Changing a nanobody against a cyanobacterial DUF4926 protein

The starting design is a nanobody modelled with all three of its binding loops, CDR1, CDR2 and CDR3, resting on a DUF4926 domain-containing protein from Cyanophyceae. All structures and outcomes here are computational predictions, not experimental results. Residues are numbered sequentially along each chain, without an antibody numbering scheme.

Target sequence: MSKFQLFDGVKLTENIPLTDGGIAPIGTVGAIVEILKNGEAYLVEFFGDWVKYNDQENFVSATQTEKGAFMETIGVEIVYPHQLILIVPAKEMMKVKA

Starting nanobody: QVQLVETGGGLVQAGGSLRLSCATSGFTSSYNSTGWYRQAPGKERELVASIYTPDFILYADSVKGRFTISRDNAKNTISLEMNSLKPDDTAVYYCNIKQYSLFYRENWGQGTQVTVSS

The two are predicted to dock like this:
Amino acid sequence: MSKFQLFDGVKLTENIPLTDGGIAPIGTVGAIVEILKNGEAYLVEFFGDWVKYNDQENFVSATQTEKGAFMETIGVEIVYPHQLILIVPAKEMMKVKA
Amino acid sequence: QVQLVETGGGLVQAGGSLRLSCATSGFTSSYNSTGWYRQAPGKERELVASIYTPDFILYADSVKGRFTISRDNAKNTISLEMNSLKPDDTAVYYCNIKQYSLFYRENWGQGTQVTVSS
């Protein structure tokens, strides 16, 4: 049985280099989007700030409760179980996607 | 619209080789993974090979050492080189892409038949 389930909300316990360059620092939140090798590794989608498209379809900052807001994806990386802790179970994460 | 078109399937004798290609277009996320799946009659679709990141590629145990997945972003092509084919490899092979934006959206090709005769 894997430590995390698909779409669990998780948090980094250490800095992780991003393929695009830069670092996802300790505490960066994300979601499990793949369970690999029976839970030996995970693909994690990391989230940045809340954002939305304005009336000109430009990408602008938003708050979580604003209509049309969504979390910006800042990386998708392979992460191992010891590098993650559970913060939001998948059932609750699915409500955020709504 | 995301489009995935597989080519390269056919009939081959056991021990032979085939190269499958998947032409991709229309996806917008820079964060995506891709793979090949297969489905034999009466069985569930199963993963054959996936590229999750440029440095993380997985193969089903049954095809390790015989199949090679590759991706050419300049040509928008995902390939599966299949060597040492066995009758058990007979299936419809599907190309797949997952685009990551608040979880993911998944798209599939129409499939290409691979038949391996003894």

In CDR1, Tyr31 lies along the target strand from Thr73 to Val76 and hydrogen bonds to Asp20 and the Ile74 backbone. In CDR2, Tyr52, Thr53, Phe56 and Leu58 together cover the target's Glu34, Leu36, Lys37, Leu43 and Ile78. In CDR3, Lys98 and Tyr100 both engage target Glu34, while Leu102, Phe103 and Tyr104 reach across a largely nonpolar surface formed by strands and a helix near the target's C-terminus. Each candidate is made from the current lead, initially this design, and compared with it.

Applied to the current lead, Ser33 to Glu in CDR1 together with Tyr104 to His in CDR3 is predicted to disfavor binding strongly. Ser33 only grazes target Glu34, and Tyr104 packs against target Phe7 and Val33. The candidate has no reliable pose. A carboxylate beside Glu34 could be repelled, and histidine is more polar than the ring it replaces, but the paired changes cannot be judged separately.

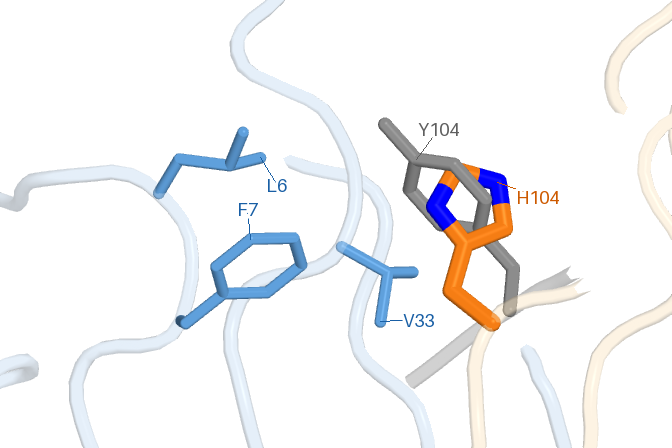
Tyr104 to His, overlaid on the earlier pose near target Leu6, Phe7 and Val33, with the old side chain gray, the new one orange and target residues blue. Throughout, dashed lines are the polar contacts of just the one model drawn; a bond that most other predictions lack is treated as absent in the text.

The complex bearing Phe103 to Leu in CDR3 is predicted to be looser. Phenylalanine fits among target Phe7, Ala31, Met93, Met94 and Lys97, and its backbone hydrogen bonds to Glu45. Leucine keeps no stable contact, and the backbone bond from binder Leu102 to Glu45 also disappears. Being hydrophobic seems insufficient here without the broad, flat ring.

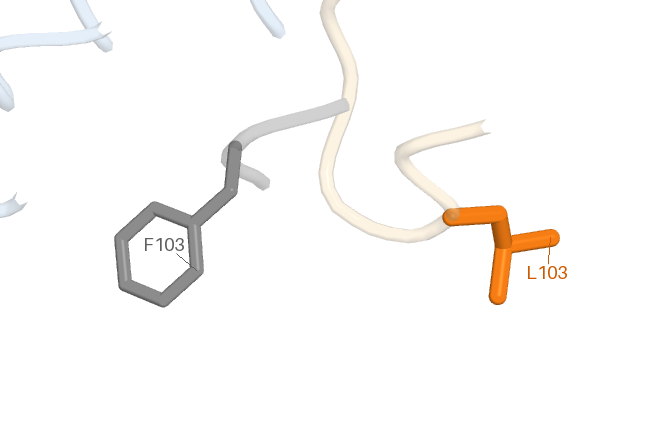
Phe103 to Leu, with the old binder overlaid on the new pose and no target residue close enough to draw.

The Phe103 to Tyr candidate's predicted affinity decreases. Tyrosine adds only a hydroxyl, yet it too makes no lasting contact, and binder Leu102 comes away from target Phe47. The largely nonpolar site probably has neither room nor a partner for that hydroxyl.

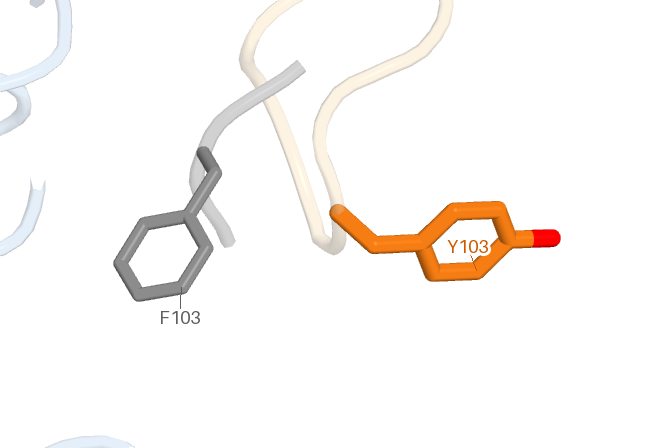
Phe103 to Tyr, with the old binder superposed on the new pose and no target residue within drawing range.

Changing Lys98 to Gly in CDR3 strongly disfavors binding in the model. The lysine packs against target Glu34 and forms a salt bridge with it, whereas the glycine candidate cannot be placed with confidence. Glycine removes the positive charge and makes the backbone more flexible, and either could contribute.

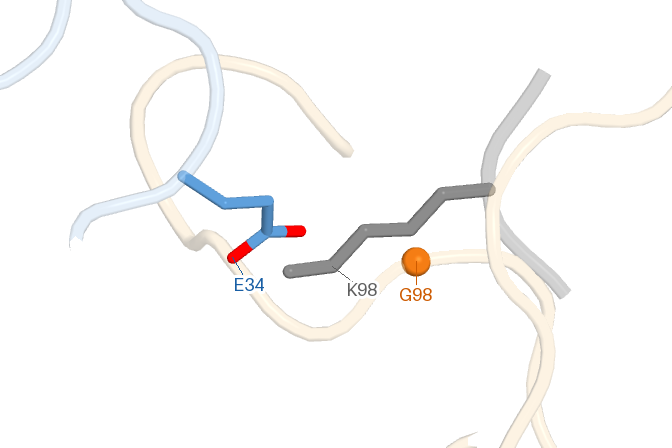
Lys98 to Gly, overlaid on the earlier pose beside target Glu34.

With Tyr31 to Asn in CDR1, the complex is expected to be looser. Asparagine still touches target Thr73 and Val76, but loses the hydrogen bonds to Asp20 and Ile74 and the packing over Gly75. A glycine leaves the strand's backbone exposed for a ring to lie on, and the short amide probably covers too little of it.

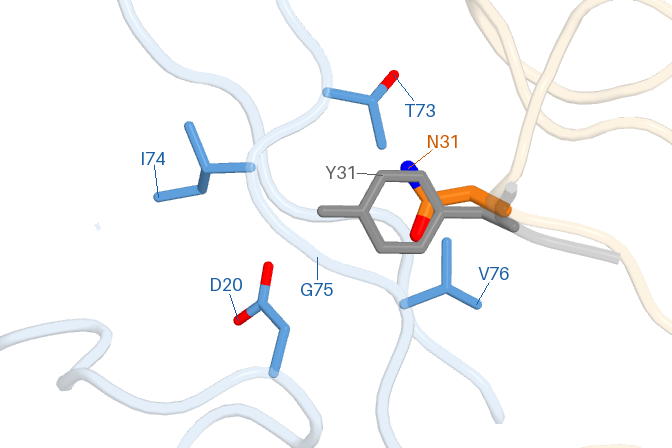
Tyr31 to Asn, with target Asp20 and Thr73 through Val76.

For the Tyr52 to Lys candidate, predicted affinity falls sharply. This CDR2 tyrosine rests on target Glu34, Leu36 and Leu43, and with lysine no dependable pose emerges. A positive charge might seem suited to Glu34, but the ring also covers the leucines, which a slender, charged side chain would probably do poorly.

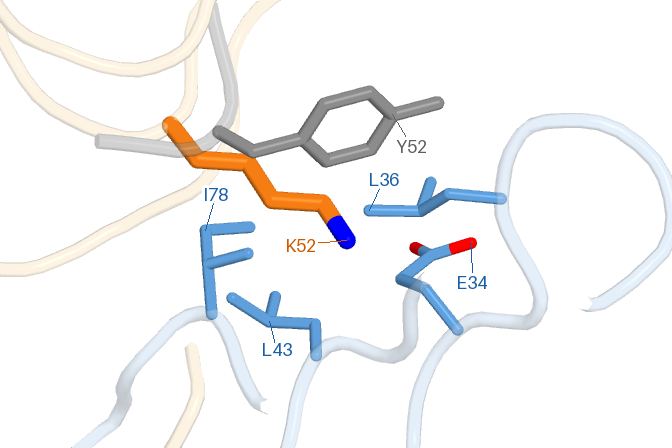
Lys replacing Tyr52, overlaid on the earlier pose among target Glu34, Leu36, Leu43 and Ile78.

Applied to the current lead, Tyr31 to His is predicted to be roughly neutral, and it is not carried forward. Histidine packs on target Thr73, Gly75 and Val76 and hydrogen bonds to the Thr73 backbone instead of Ile74. Binder Ser101 also gains a backbone bond to target Glu45. The Asp20 bond is lost, as with asparagine, which suggests that a flat ring on the strand matters more than that particular bond.

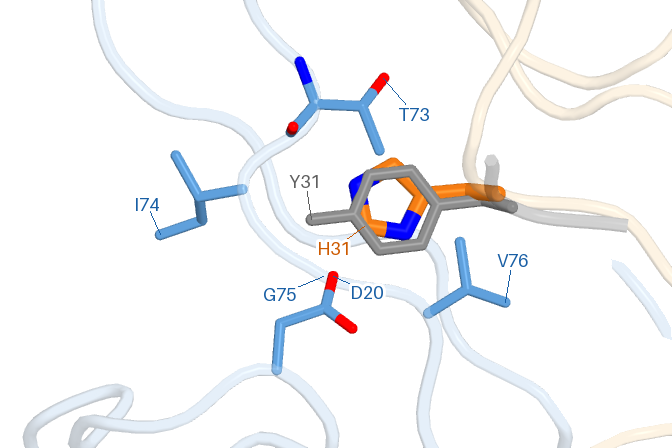
Tyr31 to His, beside target Asp20 and the Thr73 to Val76 strand.

The complex bearing both Lys98 to Tyr and Leu102 to Arg in CDR3 is predicted to be much looser, and its pose is unresolved. The first change removes the salt bridge to target Glu34. The second puts a positive charge where leucine packed on target Phe47 and Lys97. Since glycine at 98 alone was very costly, this says little about arginine at 102.

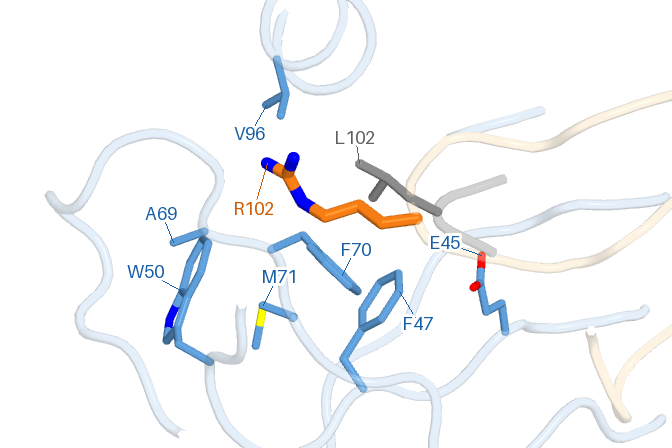
Leu102 to Arg, with target Glu45, Phe47, Trp50, Phe70, Met71 and Val96.

The Tyr31 to Val candidate's computed affinity drops steeply, and the model finds no convincing placement. Valine branches close to the backbone and has no side-chain hydrogen bonding group. It probably can neither lie along target Thr73 to Val76 as the rings do nor offer the polar character that even asparagine retains.

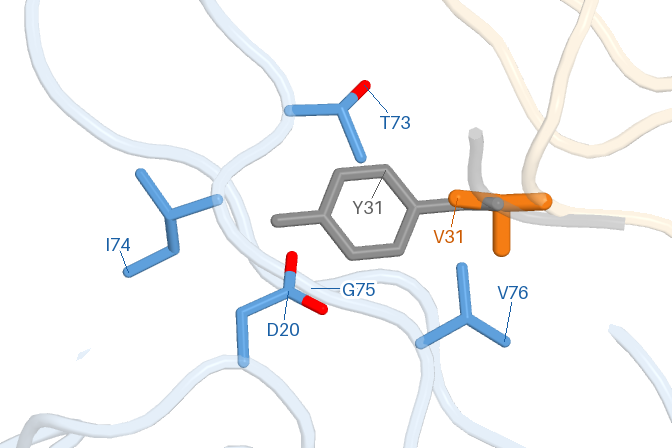
Tyr31 to Val, near target Asp20, Thr73, Ile74, Gly75 and Val76.

Making Leu102 to Tyr and Tyr104 to Phe together in CDR3 is predicted to favor binding, and this candidate becomes the current lead. Tyr102 keeps the backbone bond to target Glu45 and the packing on Phe47 and Lys97, while Phe104 stays on target Phe7 and Val33. The unchanged partners do not explain the gain. More ring surface at 102 or less polarity at 104 could help, but neither change is isolated.

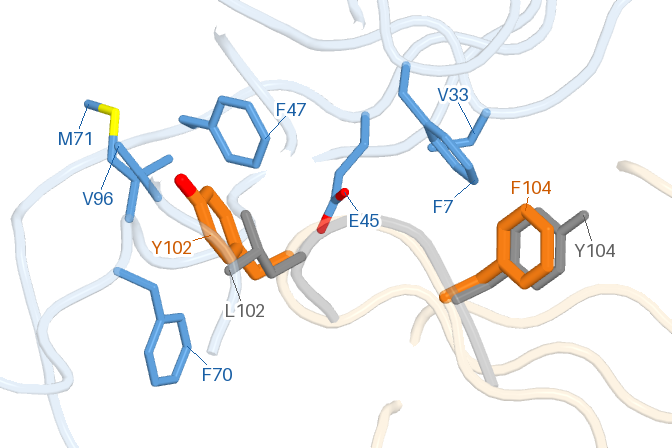
Leu102 to Tyr and Tyr104 to Phe, with target Phe7, Val33, Glu45, Phe47, Phe70, Met71 and Val96.

With Tyr100 to His in CDR3, the complex is expected to be far looser. Tyrosine packs on target Val33, Leu43 and Val76 while hydrogen bonding to Glu34, and the histidine candidate has no trustworthy pose. The smaller, more polar ring may be unable to cover that patch and reach the carboxylate at once.

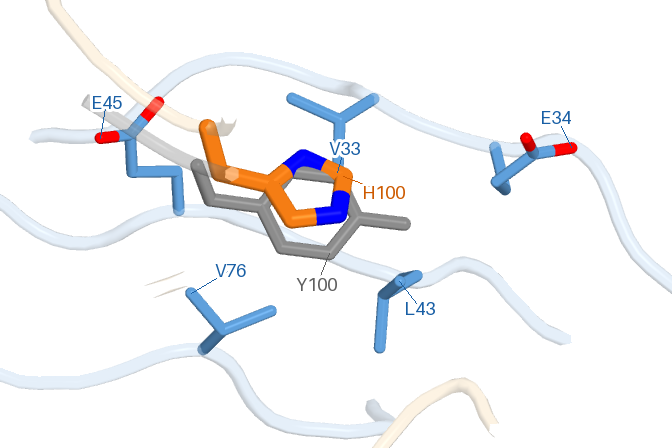
Tyr100 to His, among target Val33, Glu34, Leu43, Glu45 and Val76.

The Phe103 to His candidate's predicted affinity declines. Histidine leaves the site between target Phe7 and the methionines, and only brushes Lys97. Its binder neighbors suffer too, with Tyr102 losing target Phe47 and Phe104 losing target Phe7. Together with leucine and tyrosine, this suggests that a wholly nonpolar ring at 103 seats this stretch of the loop.

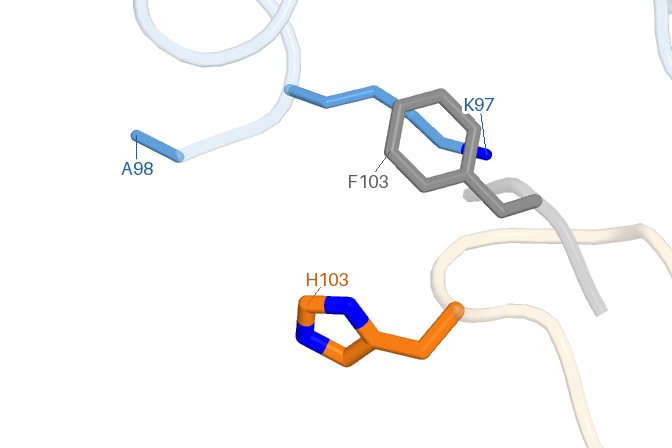
Phe103 to His, with the old binder overlaid on the new pose near target Lys97 and Ala98.

Applied to the current lead, Phe104 to Trp is predicted to disfavor binding. Tryptophan keeps the packing on target Phe7 and Val33 and even adds a hydrogen bond to the Val33 backbone, so the contacts do not account for the result. Its bulk may be awkward here, and an extra hydrogen bond need not pay off, because both partners must first give up water.

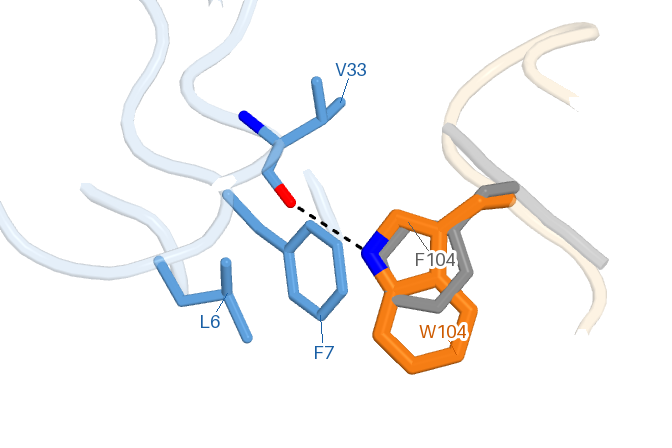
Phe104 to Trp, beside target Leu6, Phe7 and Val33.

The complex bearing Phe104 to Pro is predicted to be tighter, and this candidate becomes the current lead. Proline still packs on target Phe7 and Val33. Elsewhere, binder Tyr100 gains packing and Ser101 a backbone bond with target Glu45, and binder Phe56 reaches target Lys37. Lys98 loses its packing on target Glu34 but keeps the salt bridge. Proline restricts the backbone, so it may hold CDR3 in a shape that fits.

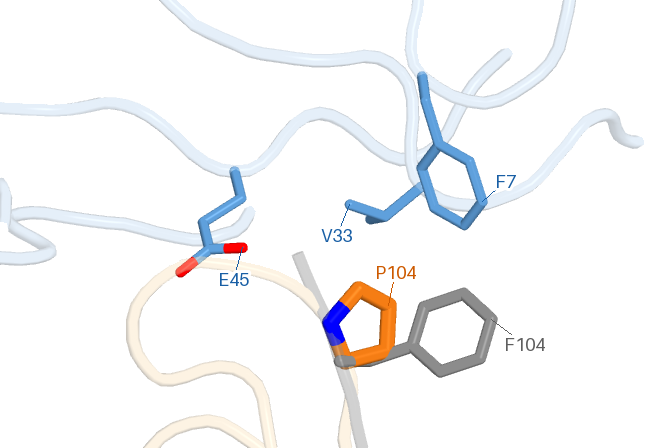
Phe104 to Pro, with target Phe7, Val33 and Glu45.

For the candidate combining Tyr31 to Ile and Tyr100 to Glu, predicted affinity decreases greatly, and no pose is well supported. Isoleucine brings valine's branched shape to the target strand around Gly75. Glutamate replaces a ring on target Val33, Leu43 and Val76 with a negative charge near Glu34 and Glu45. Either could be responsible.

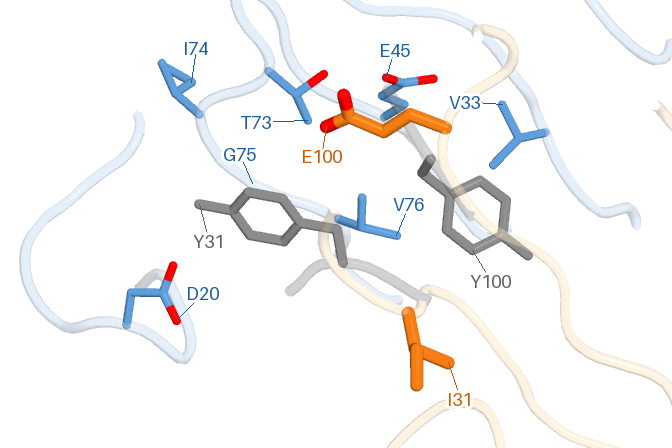
Tyr31 to Ile and Tyr100 to Glu, overlaid on the earlier pose with target Asp20, Val33, Glu45 and Thr73 through Val76.

Changing Lys98 to Asp is predicted to disfavor binding severely, leaving the pose uncertain. In the current lead, the lysine's contact is its salt bridge to target Glu34, and aspartate would turn that attraction into repulsion. Every replacement tried here removes the positive charge, which points to the charge as the important feature.

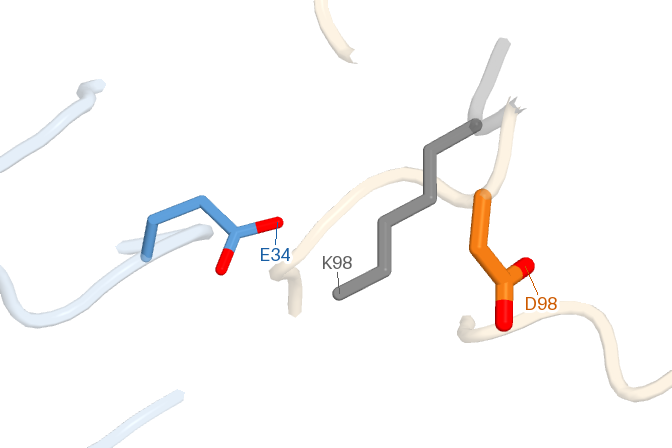
Lys98 to Asp, superposed on the earlier pose next to target Glu34.

With Tyr102 to Asn, the complex is expected to be looser. In the current lead, Tyr102 packs on target Phe47, Phe70, Met71 and Lys97, with backbone hydrogen bonds to Glu45 and Thr73. Asparagine retains only Phe70 and the Glu45 bond. Binder Ser101 loses its own Glu45 bond, and Phe103 loses target Phe47 and Met94. A small polar group probably leaves this nonpolar surface underfilled and its neighbors less supported.

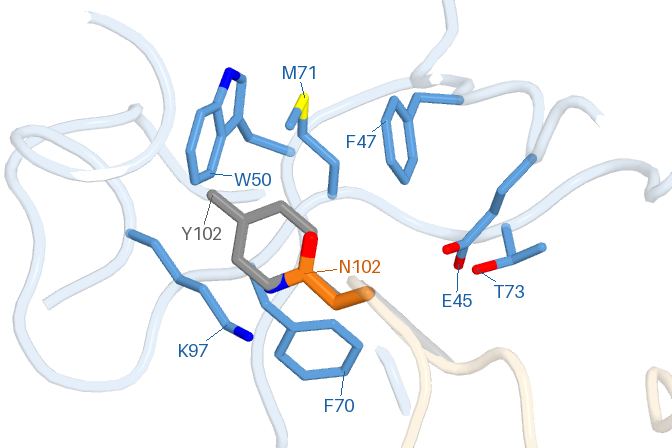
Tyr102 to Asn, with target Glu45, Phe47, Trp50, Phe70, Met71, Thr73 and Lys97.

The Tyr102 to Trp candidate's predicted affinity is about maintained, so the current lead stays. Tryptophan keeps tyrosine's packing partners and the Glu45 backbone bond, and extends to target Trp50 and Val96, but loses the Thr73 bond. The site appears to accept a larger ring without rewarding it.

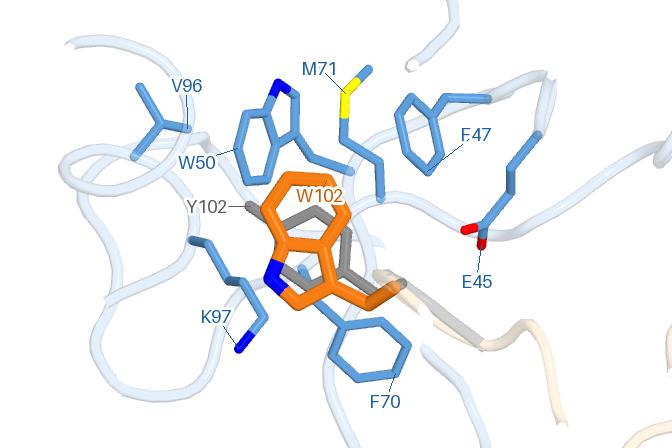
Tyr102 to Trp, among target Glu45, Phe47, Trp50, Phe70, Met71, Val96 and Lys97.

The best design overall carries Leu102 to Tyr and Tyr104 to Pro, the latter reached by way of phenylalanine. It is predicted to bind far better than the starting design, although confidence in its modelled interface is only moderate.

Final nanobody: QVQLVETGGGLVQAGGSLRLSCATSGFTSSYNSTGWYRQAPGKERELVASIYTPDFILYADSVKGRFTISRDNAKNTISLEMNSLKPDDTAVYYCNIKQYSYFPRENWGQGTQVTVSS

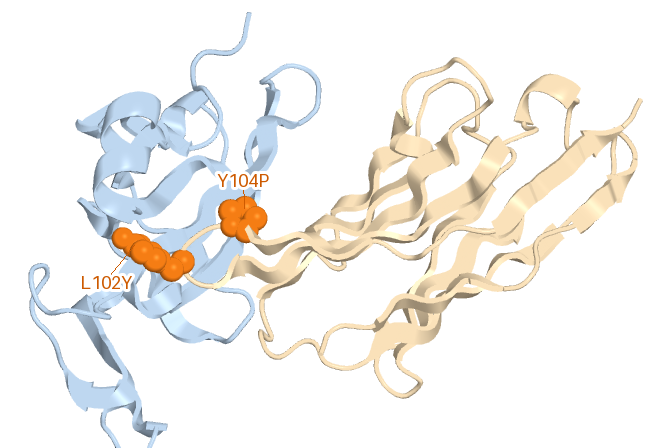
The final complex, with the target pale blue, the binder pale orange and side chains that differ from the start as orange spheres.

The predictions favor a binder that covers this target's nonpolar patches with rings and complements its acidic residues. CDR3 carries much of the interface, with lysine at 98 for target Glu34, tyrosine at 100 over Val33, Leu43 and Val76, and a backbone from 101 to 103 that hydrogen bonds to Glu45. Position 102 suits a large aromatic, tyrosine or tryptophan, against target Phe47, Phe70 and Met71. Position 103 is stricter, favoring phenylalanine among target Phe7, Ala31, Met93 and Met94, and 104 does best with compact, rigid proline. Outside CDR3, the predictions favor tyrosine or histidine at 31 along the target's Gly75 strand, and keeping Tyr52 over target Leu36 and Leu43.

They argue against losing the positive charge at 98, replacing Phe103 even with a close relative, or putting valine or asparagine at 31, lysine at 52, histidine at 100, asparagine at 102 or tryptophan at 104. Acidic side chains facing target Glu34 and Glu45 also look best avoided, though only aspartate at 98 was tried on its own.